The starting design was a 121-residue nanobody aimed at a DUF6883 domain-containing protein from a Gemmatimonadota bacterium. All structures and binding outcomes here were predicted computationally, and none was measured in an assay.

Target: MNRSEAYIADEKLTYLLHDESKNGLFVLLGYDDHNVEDLRRGLLVIVRTQPLTERIATEHGTKYIILGYIDTPSYGLFHLRTVWFVRQGETALRFVTAVPQRS

Starting design: QVQLQESGGGLVQAGGSLRLSCAASRSNLEILIMNWYRQPPGMQRELVATIKGNGSTKYADSVKGRFTISRDRARNTVYLQMNSLKPEDTGVYYCNAYALPEDSDYVAEYWGQGTQVTVSS

In silico complex, binder last:
């Protein structure tokens, strides 16, 4: 896998902000359509700088779990568990989701 | 079960003060935002004050300069200091929070049962 090739599809950020999976978490952390690029940037810093926590092989590729903090507008530093996917035969990490990391 | 418990309501003369408290029954909630709402007699519930995780606050125009929301993070408790009370501040005051429960990745919304504030002229 190649961390410098990591990317986040716009639809994934839209999903996080419209909150069908997390009951408004990222909105409550202070993100909206006007600052969504700050969220993108924070997630990319995590994948590019933090150690791999878990590697899960699947039929179609490999999942990577990477923990890190994001500095959020309404809460401050918030601990995330980020999930990335590398398709079989590729090197780029595609963002899947982010959830709270419980400490 | 997680519950929010308000206290500190009562009857007070106009110009007086009250301090409301809101405590979570479990100390292991990660609270993202806490709010105070009020419901005046015969009216809809309205937002009074908000405190966010970073400590920033917001107030309804009708209470600015008279009410102060604050938080004790160690006790997982939020306060509403109400000064210079007016008869129009009469109503049931509700505590509200958005939080992450210990065993969930999903934000949950919590409400207290309310505490009556009555301001006599």
């Amino acid at each position: 896998m190649n961390r410098s090739e990591a990317y986040i599809a716009d639809e994934k950020l839209t999903y996080l902000l419209h909150d069908e999976s997390k009951n408004g978490l990222f909105v409550l952390l202070g993100y909206d359509d006007h600052n969504v690029e700050d969220l993108r940037r924070g997630l990319l810093v995590i994948v590019r700088t933090q150690p791999l926590t878990e590697r899960i092989a699947t039929e179609h590729g490999t999942k990577y779990i990477i923990l890190g903090y994001i500095d959020t507008p309404s809460y401050g530093l918030f601990h995330l568990r980020t999930v990335w996917f590398v398709r079989q035969g590729e090197t780029a990490l595609r963002f899947v989701t982010a959830v709270p990391q419980r400490s | 079960q997680v519950q929010l418990q308000e206290s500190g309501g009562g009857l007070v003369q106009a110009g007086g003060s009250l301090r409301l408290s809101c405590a979570a029954s479990r100390s292991n909630l990660e609270i993202l935002i806490m709010n105070w709402y009020r419901q005046p007699p015969g009216m809809q519930r309205e937002l009074v004050a908000t405190i966010k995780g970073n400590g920033s606050t917001k107030y309804a125009d009708s209470v600015k300069g008279r009410f102060t929301i604050s938080r004790d993070r160690a006790r997982n408790t939020v306060y509403l200091q109400m000064n210079s009370l007016k008869p129009e501040d009469t109503g049931v005051y509700y505590c509200n929070a958005y939080a992450l429960p210990e065993d969930s990745d999903y934000v949950a919304e919590y409400w207290g049962q309310g505490t009556q504030v009555t301001v006599s002229s």

Residues are numbered sequentially along each chain, not by an antibody scheme. In CDR1, the binder's E30 hydrogen-bonded to target Y75 and formed a salt bridge with target R102, while binder L32 rested against target L28 and Y75. In CDR2, G53 and N54 made backbone hydrogen bonds with target S74, and N54 also bonded to the backbone of target P73. CDR3 stretched from the target's helical S21, L25 and L28 to its strand residues F78, V99 and P100, and made backbone hydrogen bonds to target N23 and R102.

Each design was made from, and compared with, the best one so far, called the template. Mutations always refer to the binder.

## Design 1

Variant I33V, K52D was annotated as lowering predicted affinity. V33 in CDR1 and D52 in CDR2 settled against target L28 and S74, which the old side chains had only grazed. Binder N54 gained a bond to the backbone of target G76, while binder V107 lost its packing against target N23. These contacts do not readily explain the decline, and the starting design remained the template.

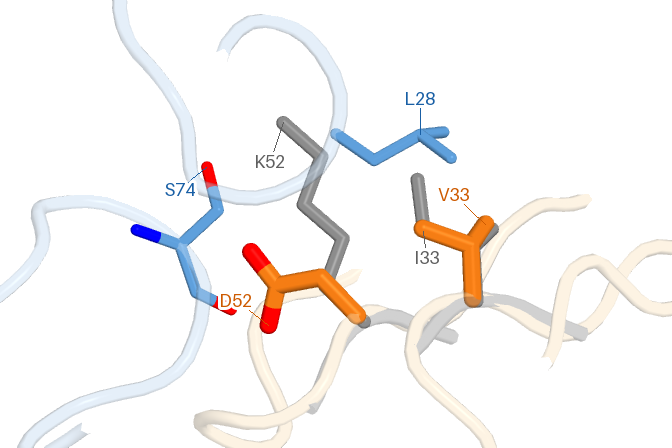
I33V and K52D near target L28 and S74, with old side chains gray, new ones orange and target residues blue. Here and below, any dashes link polar atoms that lie close in one sampled model; the text follows the consensus of the predictions, so the two can differ.

## Design 2

The summary for Y98K, D105T was a predicted improvement. Both CDR3 positions kept their partners, K98 lying against target L28 and T105 against target V99 and P100, and binder L100 added contact with target R102. Threonine may suit that nonpolar patch better than a charged aspartate, though neither mutation was tried alone. Both were carried into the new template.

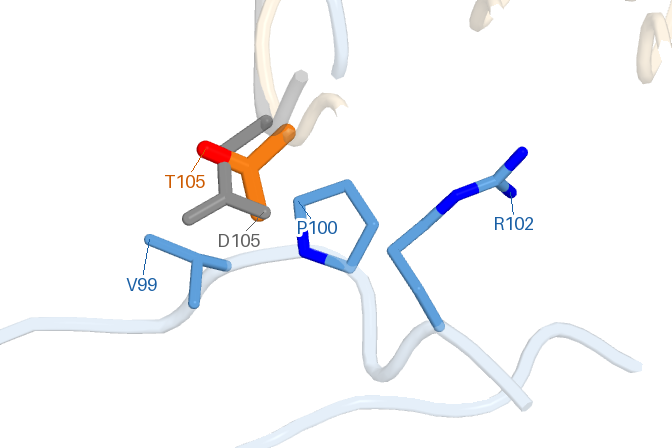
D105T beside target V99, P100 and R102.

## Design 3

Mutant N54I, S104Y was classified as strongly reducing predicted affinity. Isoleucine kept the backbone bond to target S74 but, lacking a polar side chain, lost the bond to target P73. In CDR3, Y104 traded its hydrogen bond to target R102 for packing along target residues 100 to 102. Binder E30 and L100 also lost their salt bridge and hydrogen bond to that arginine. The added packing apparently could not replace these polar contacts.

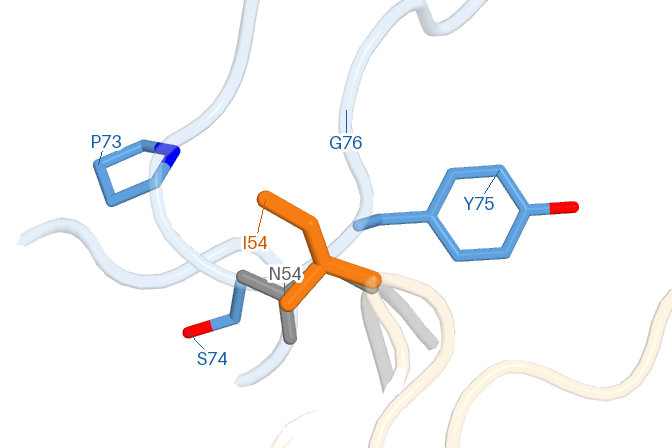
N54I beside target P73, S74, Y75 and G76.

## Design 4

Variant L100R, E102P, D103E, T105R, all in CDR3, was annotated as sharply lowering predicted affinity. Binder R100 lost the leucine's contacts with target F78 and R102, and binder R105 brought positive charge close to target R81 and R102. Binder P102 gained a backbone bond to target S103, while E103 stayed peripheral. Charge repulsion and lost hydrophobic packing are plausible causes.

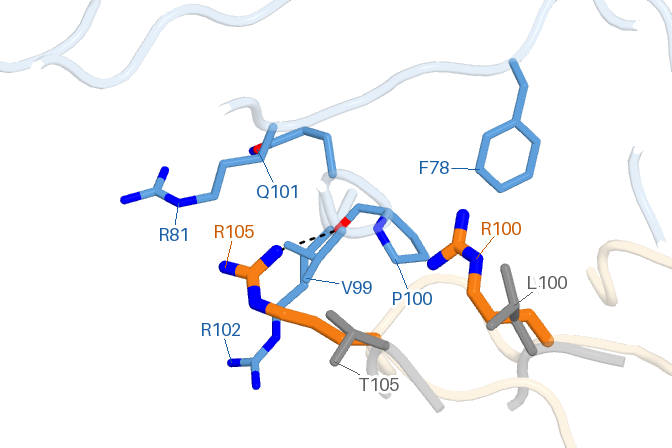
T105R and L100R among target F78, R81, V99, P100 and R102.

## Design 5

For N54S, L100F, the summary was a large predicted setback. The model could not place this binder reliably, so there were no new contacts to interpret. The mutations had altered two well-connected residues at once, the asparagine on target P73 to Y75 and the leucine on target F78, P100 and R102.

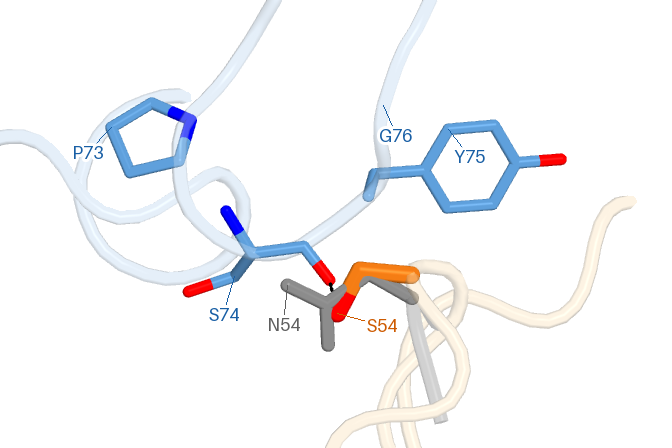
N54S with target P73, S74, Y75 and G76.

## Design 6

Mutant I31R, D103E was classed as strongly affinity-reducing in the prediction. R31 in CDR1 lost the isoleucine's faint contact with target Y75, while the longer E103 reached target R102 and formed a salt bridge. However, the binder shifted, and its E30 lost both target Y75 and R102. The new salt bridge and some fresh hydrophobic contacts seemingly did not make up for that displacement.

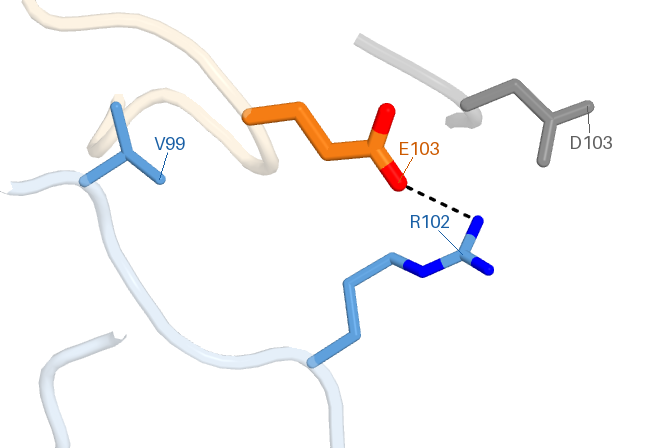
D103E near target V99 and R102, with the old binder laid onto the new pose.

## Design 7

Variant G53M, N54Q, K98V, V107M was annotated as greatly lowering predicted affinity. No trustworthy pose emerged. The mutations replaced both CDR2 residues bonded to target S74 and two CDR3 residues resting on target L28, so the damage could not be traced to one site.

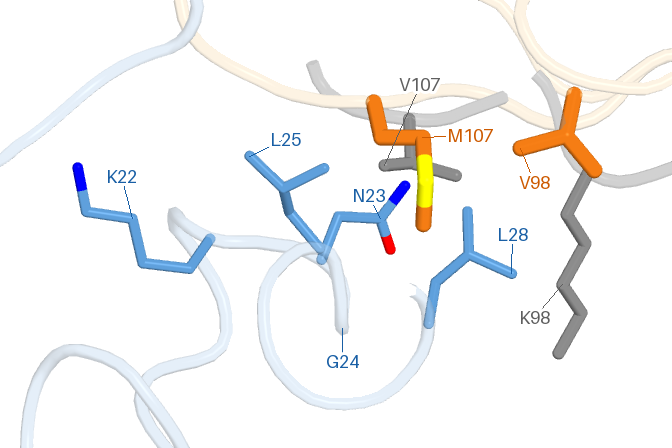
V107M and K98V with target N23, L25 and L28.

## Design 8

In summary, G53A, T105Q was a predicted setback. A53 touched target Y75 but lost the glycine's backbone bond to target S74, and binder N54 came away from Y75. Q105 kept contact with target V99 but not P100. Even a methyl group may be too much at position 53, where glycine's small size and flexibility probably let the two backbones meet.

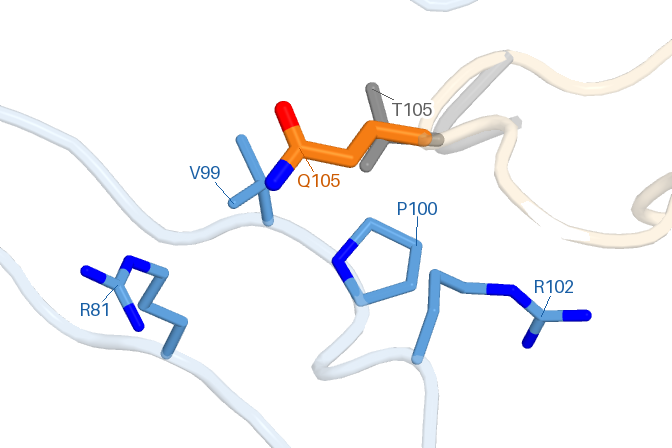
T105Q near target R81, V99, P100 and R102.

## Design 9

Mutant L32F, D103R was classified as reducing predicted affinity. The phenylalanine in CDR1 kept the leucine's contacts with target L28 and Y75 and added target L25, L29 and F78. Binder R103, like the aspartate before it, only brushed target R102. The contacts leave this result unexplained, although a crowded ring or an unfavorable positive charge could have contributed.

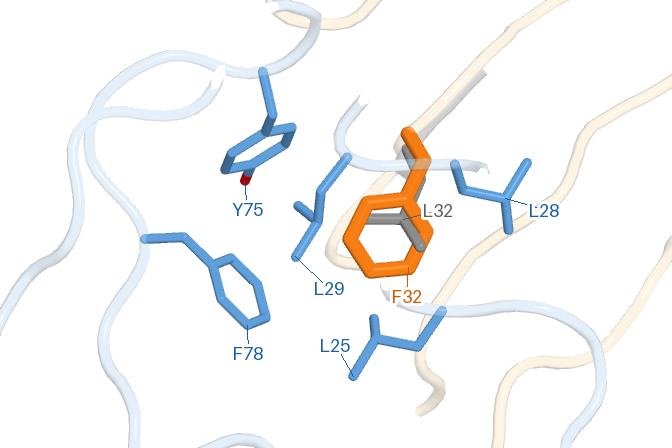
L32F among target L25, L28, L29, Y75 and F78.

## Design 10

Variant G53Y, E102G was annotated as affinity-lowering by the model. Like alanine, Y53 exchanged the backbone bond to target S74 for contact with target Y75, which binder N54 then lost. In CDR3, G102 gained a backbone bond to target R102 as binder P101 lost one. The repeated pattern suggested that a side chain at position 53 disturbs the fit of CDR2.

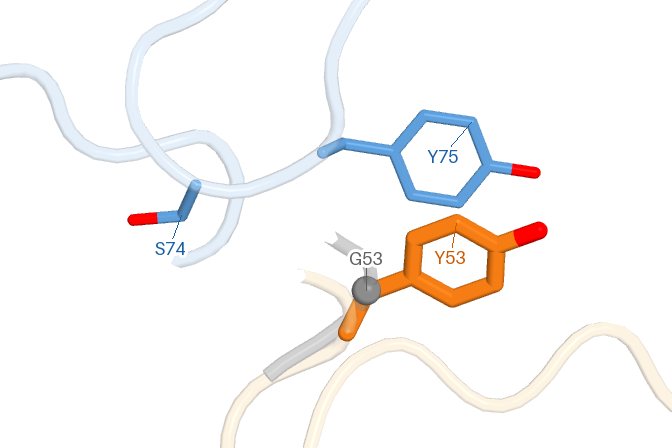
G53Y beside target S74 and Y75.

## Design 11

The summary for N28I, L32F, S104T, Y106D was a major predicted setback. F32 again filled out the hydrophobic patch, but binder I28 lost its light touch on target R102, T104 lost its hydrogen bond there, and D106 grazed target N23 instead of S21. The binder moved, separating its L100 from target F78 and its T105 from target V99, and breaking the E30 salt bridge. Losing these contacts may have outweighed any gain.

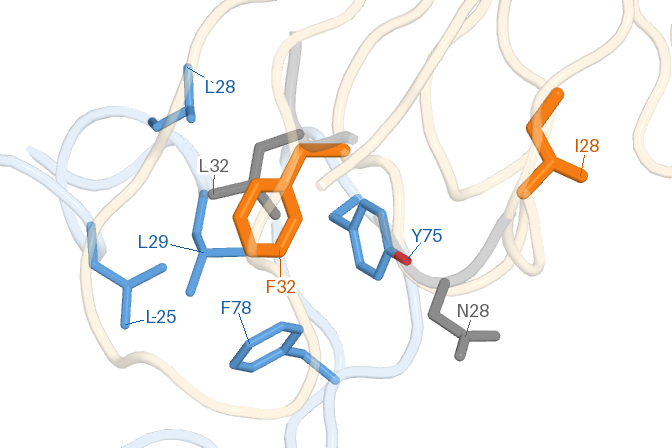
L32F and N28I with target L25, L28, L29, Y75 and F78.

## Design 12

Mutant N28D, I31Q, L100V, Y106P fell in the class of large predicted affinity losses. Its position on the target was left uncertain. Of the residues replaced, only L100 had made substantial contacts, so the shorter valine was a reasonable suspect, although proline could also have reshaped CDR3.

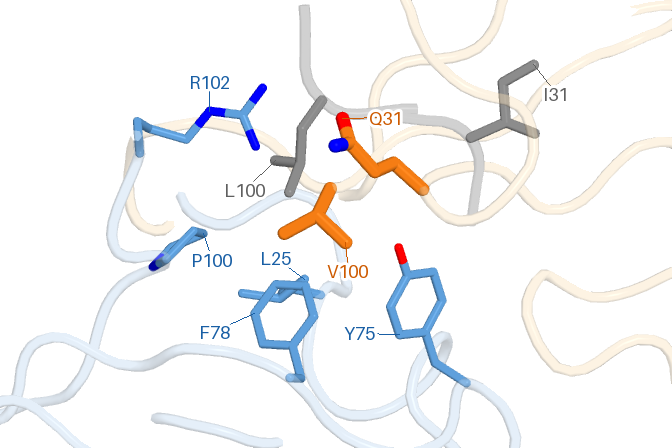
L100V and I31Q near target Y75, F78, P100 and R102, with the variant laid onto the earlier design's pose.

## Design 13

Variant I31S, N54F was annotated as sharply lowering predicted affinity. Again the model found no dependable arrangement. Phenylalanine cannot make the asparagine's side-chain hydrogen bond to target P73, which may have mattered. Binder I31 had only skimmed target Y75, but a role in shaping CDR1 could not be excluded.

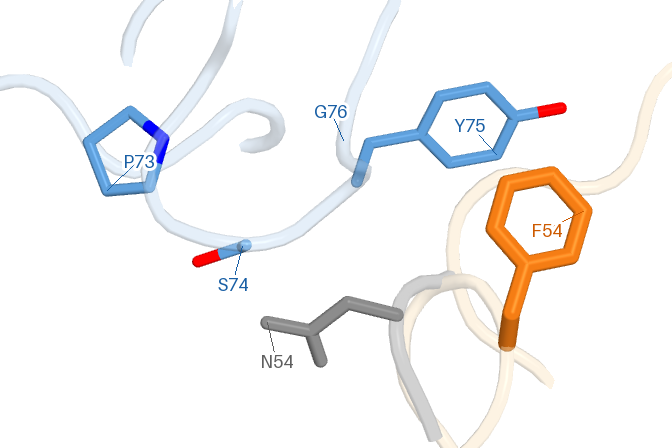
N54F with target P73, S74, Y75 and G76.

## Design 14

For G53Y, S104D, the summary was a severe predicted setback. The binder could not be docked with confidence. Both original residues had made backbone hydrogen bonds, G53 to target S74 and S104 to target R102. G53Y had retained a pose in design 10, so the different accompanying mutation probably mattered too.

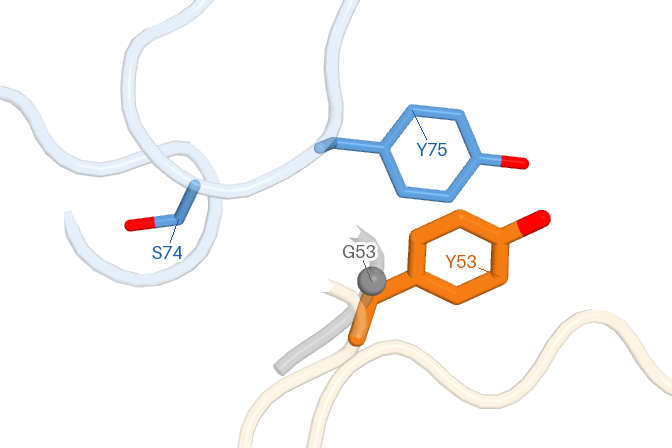
G53Y with target S74 and Y75.

## Design 15

Mutant E30S, N54S was classified as affinity-reducing in the prediction. S30 hydrogen-bonded to target R102 in place of the salt bridge and no longer reached target Y75. S54 bonded to the backbone of target S74 rather than P73, and binder P101 and S104 lost their bonds to target R102. Both serines were plausibly too short to stand in for the originals.

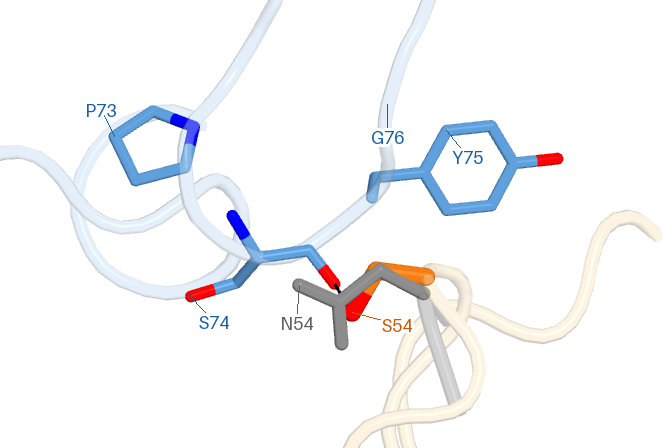
N54S beside target P73, S74, Y75 and G76.

## Design 16

Variant E30D, N54G was annotated as greatly lowering predicted affinity. D30 preserved the salt bridge with target R102 but lost target Y75. G54 retained only the backbone bond to target S74, giving up target P73 and Y75. Keeping the charge was not enough, perhaps because neither position now held the tyrosine.

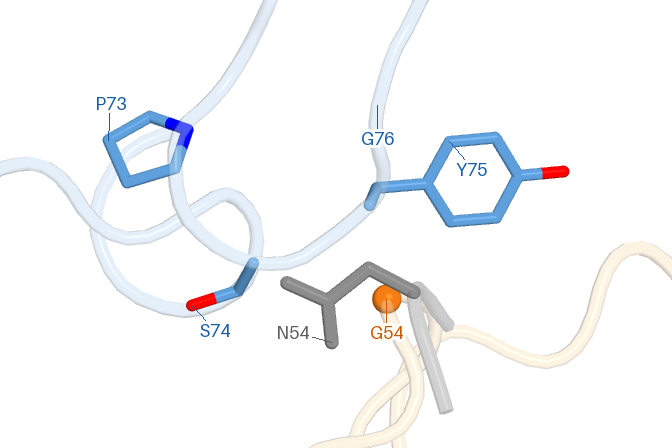
N54G beside target P73, S74, Y75 and G76.

## Design 17

The summary for E30Q, M34S, D103G, Y106N was a predicted improvement. Q30, about as long as glutamate, kept the hydrogen bond and packing with target Y75 and lay against target R102 without a salt bridge. S34, like the methionine, made no lasting target contact, G103 lost a faint one with target R102, and N106 only brushed target S21 and N23. Binder S104 lost its bond to target R102, and binder L100 its packing there. These contacts do not explain the gain, and no single mutation can be credited. All four entered the new template.

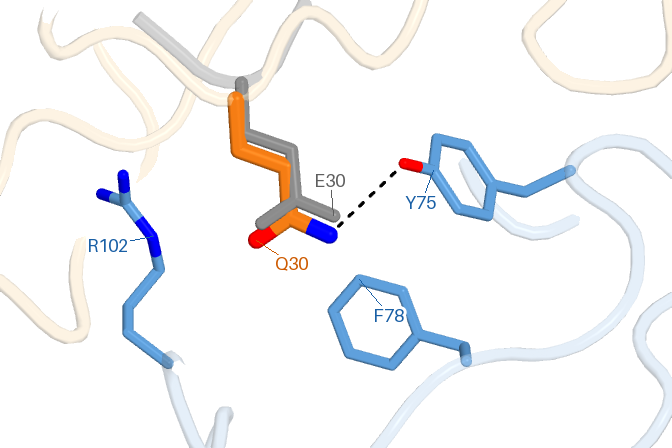
E30Q among target Y75, F78 and R102.

## Design 18

Mutant L29S, N54V was classified as reducing predicted affinity. Binder S29 in CDR1 came within slight reach of target R102, where the leucine had no steady contact. V54 stayed against target S74 and Y75 but lacked the bond to target P73, a likely cost. Binder Q30 gained target F78, while binder L32 and T105 lost target L28 and V99, respectively. The template was kept.

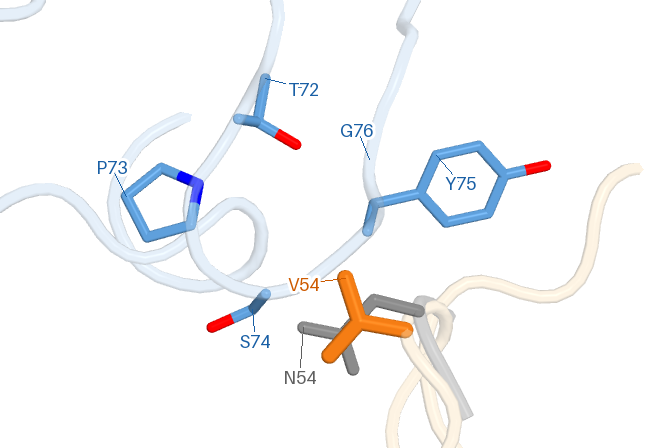
N54V beside target P73, S74, Y75 and G76.

## What the predictions favor

The best design was design 17, carrying E30Q, M34S, Y98K, D103G, D105T and Y106N. Its predicted binding was far better than that of the start, and its interface was modelled with confidence.

Final design: QVQLQESGGGLVQAGGSLRLSCAASRSNLQILISNWYRQPPGMQRELVATIKGNGSTKYADSVKGRFTISRDRARNTVYLQMNSLKPEDTGVYYCNAKALPEGSTNVAEYWGQGTQVTVSS

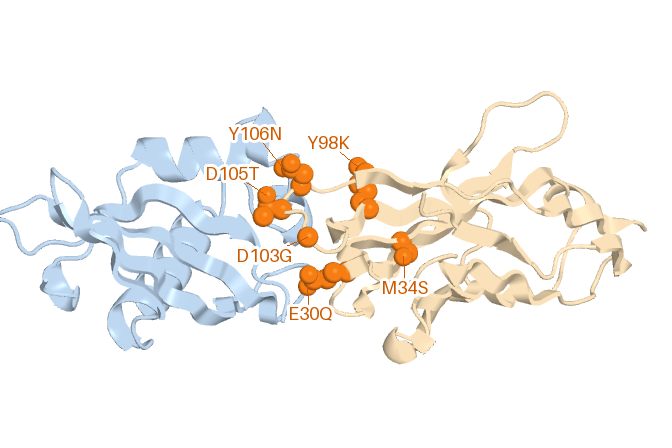
The whole final complex, with the target pale blue, the binder pale orange and side chains that differ from the start as orange spheres.

Because mutations always came in groups, preferences at single positions remain inferences. Against the target's P73 to Y75 loop, the predictions favor glycine at binder position 53 for a close backbone approach and asparagine at 54 for hydrogen bonding. Every design that replaced either fared worse. At position 30 they favor a polar side chain long enough to reach target Y75, and its salt bridge to target R102 was dispensable.

On the nonpolar surfaces, they favor moderately sized binder residues: L32 and V107 against target L28, L100 against target F78 and P100, and T105 against target V99 and P100. The lysine at binder position 98 also lay against target L28, presumably through its aliphatic stem. Backbone bonds from binder N28, L100 and P101 to target R102, and from binder V107 to target N23, completed the fit.

The predictions argue against replacing binder L100, placing positive charge near target R81 and R102, and adding bulk for extra contacts at the expense of existing hydrogen bonds.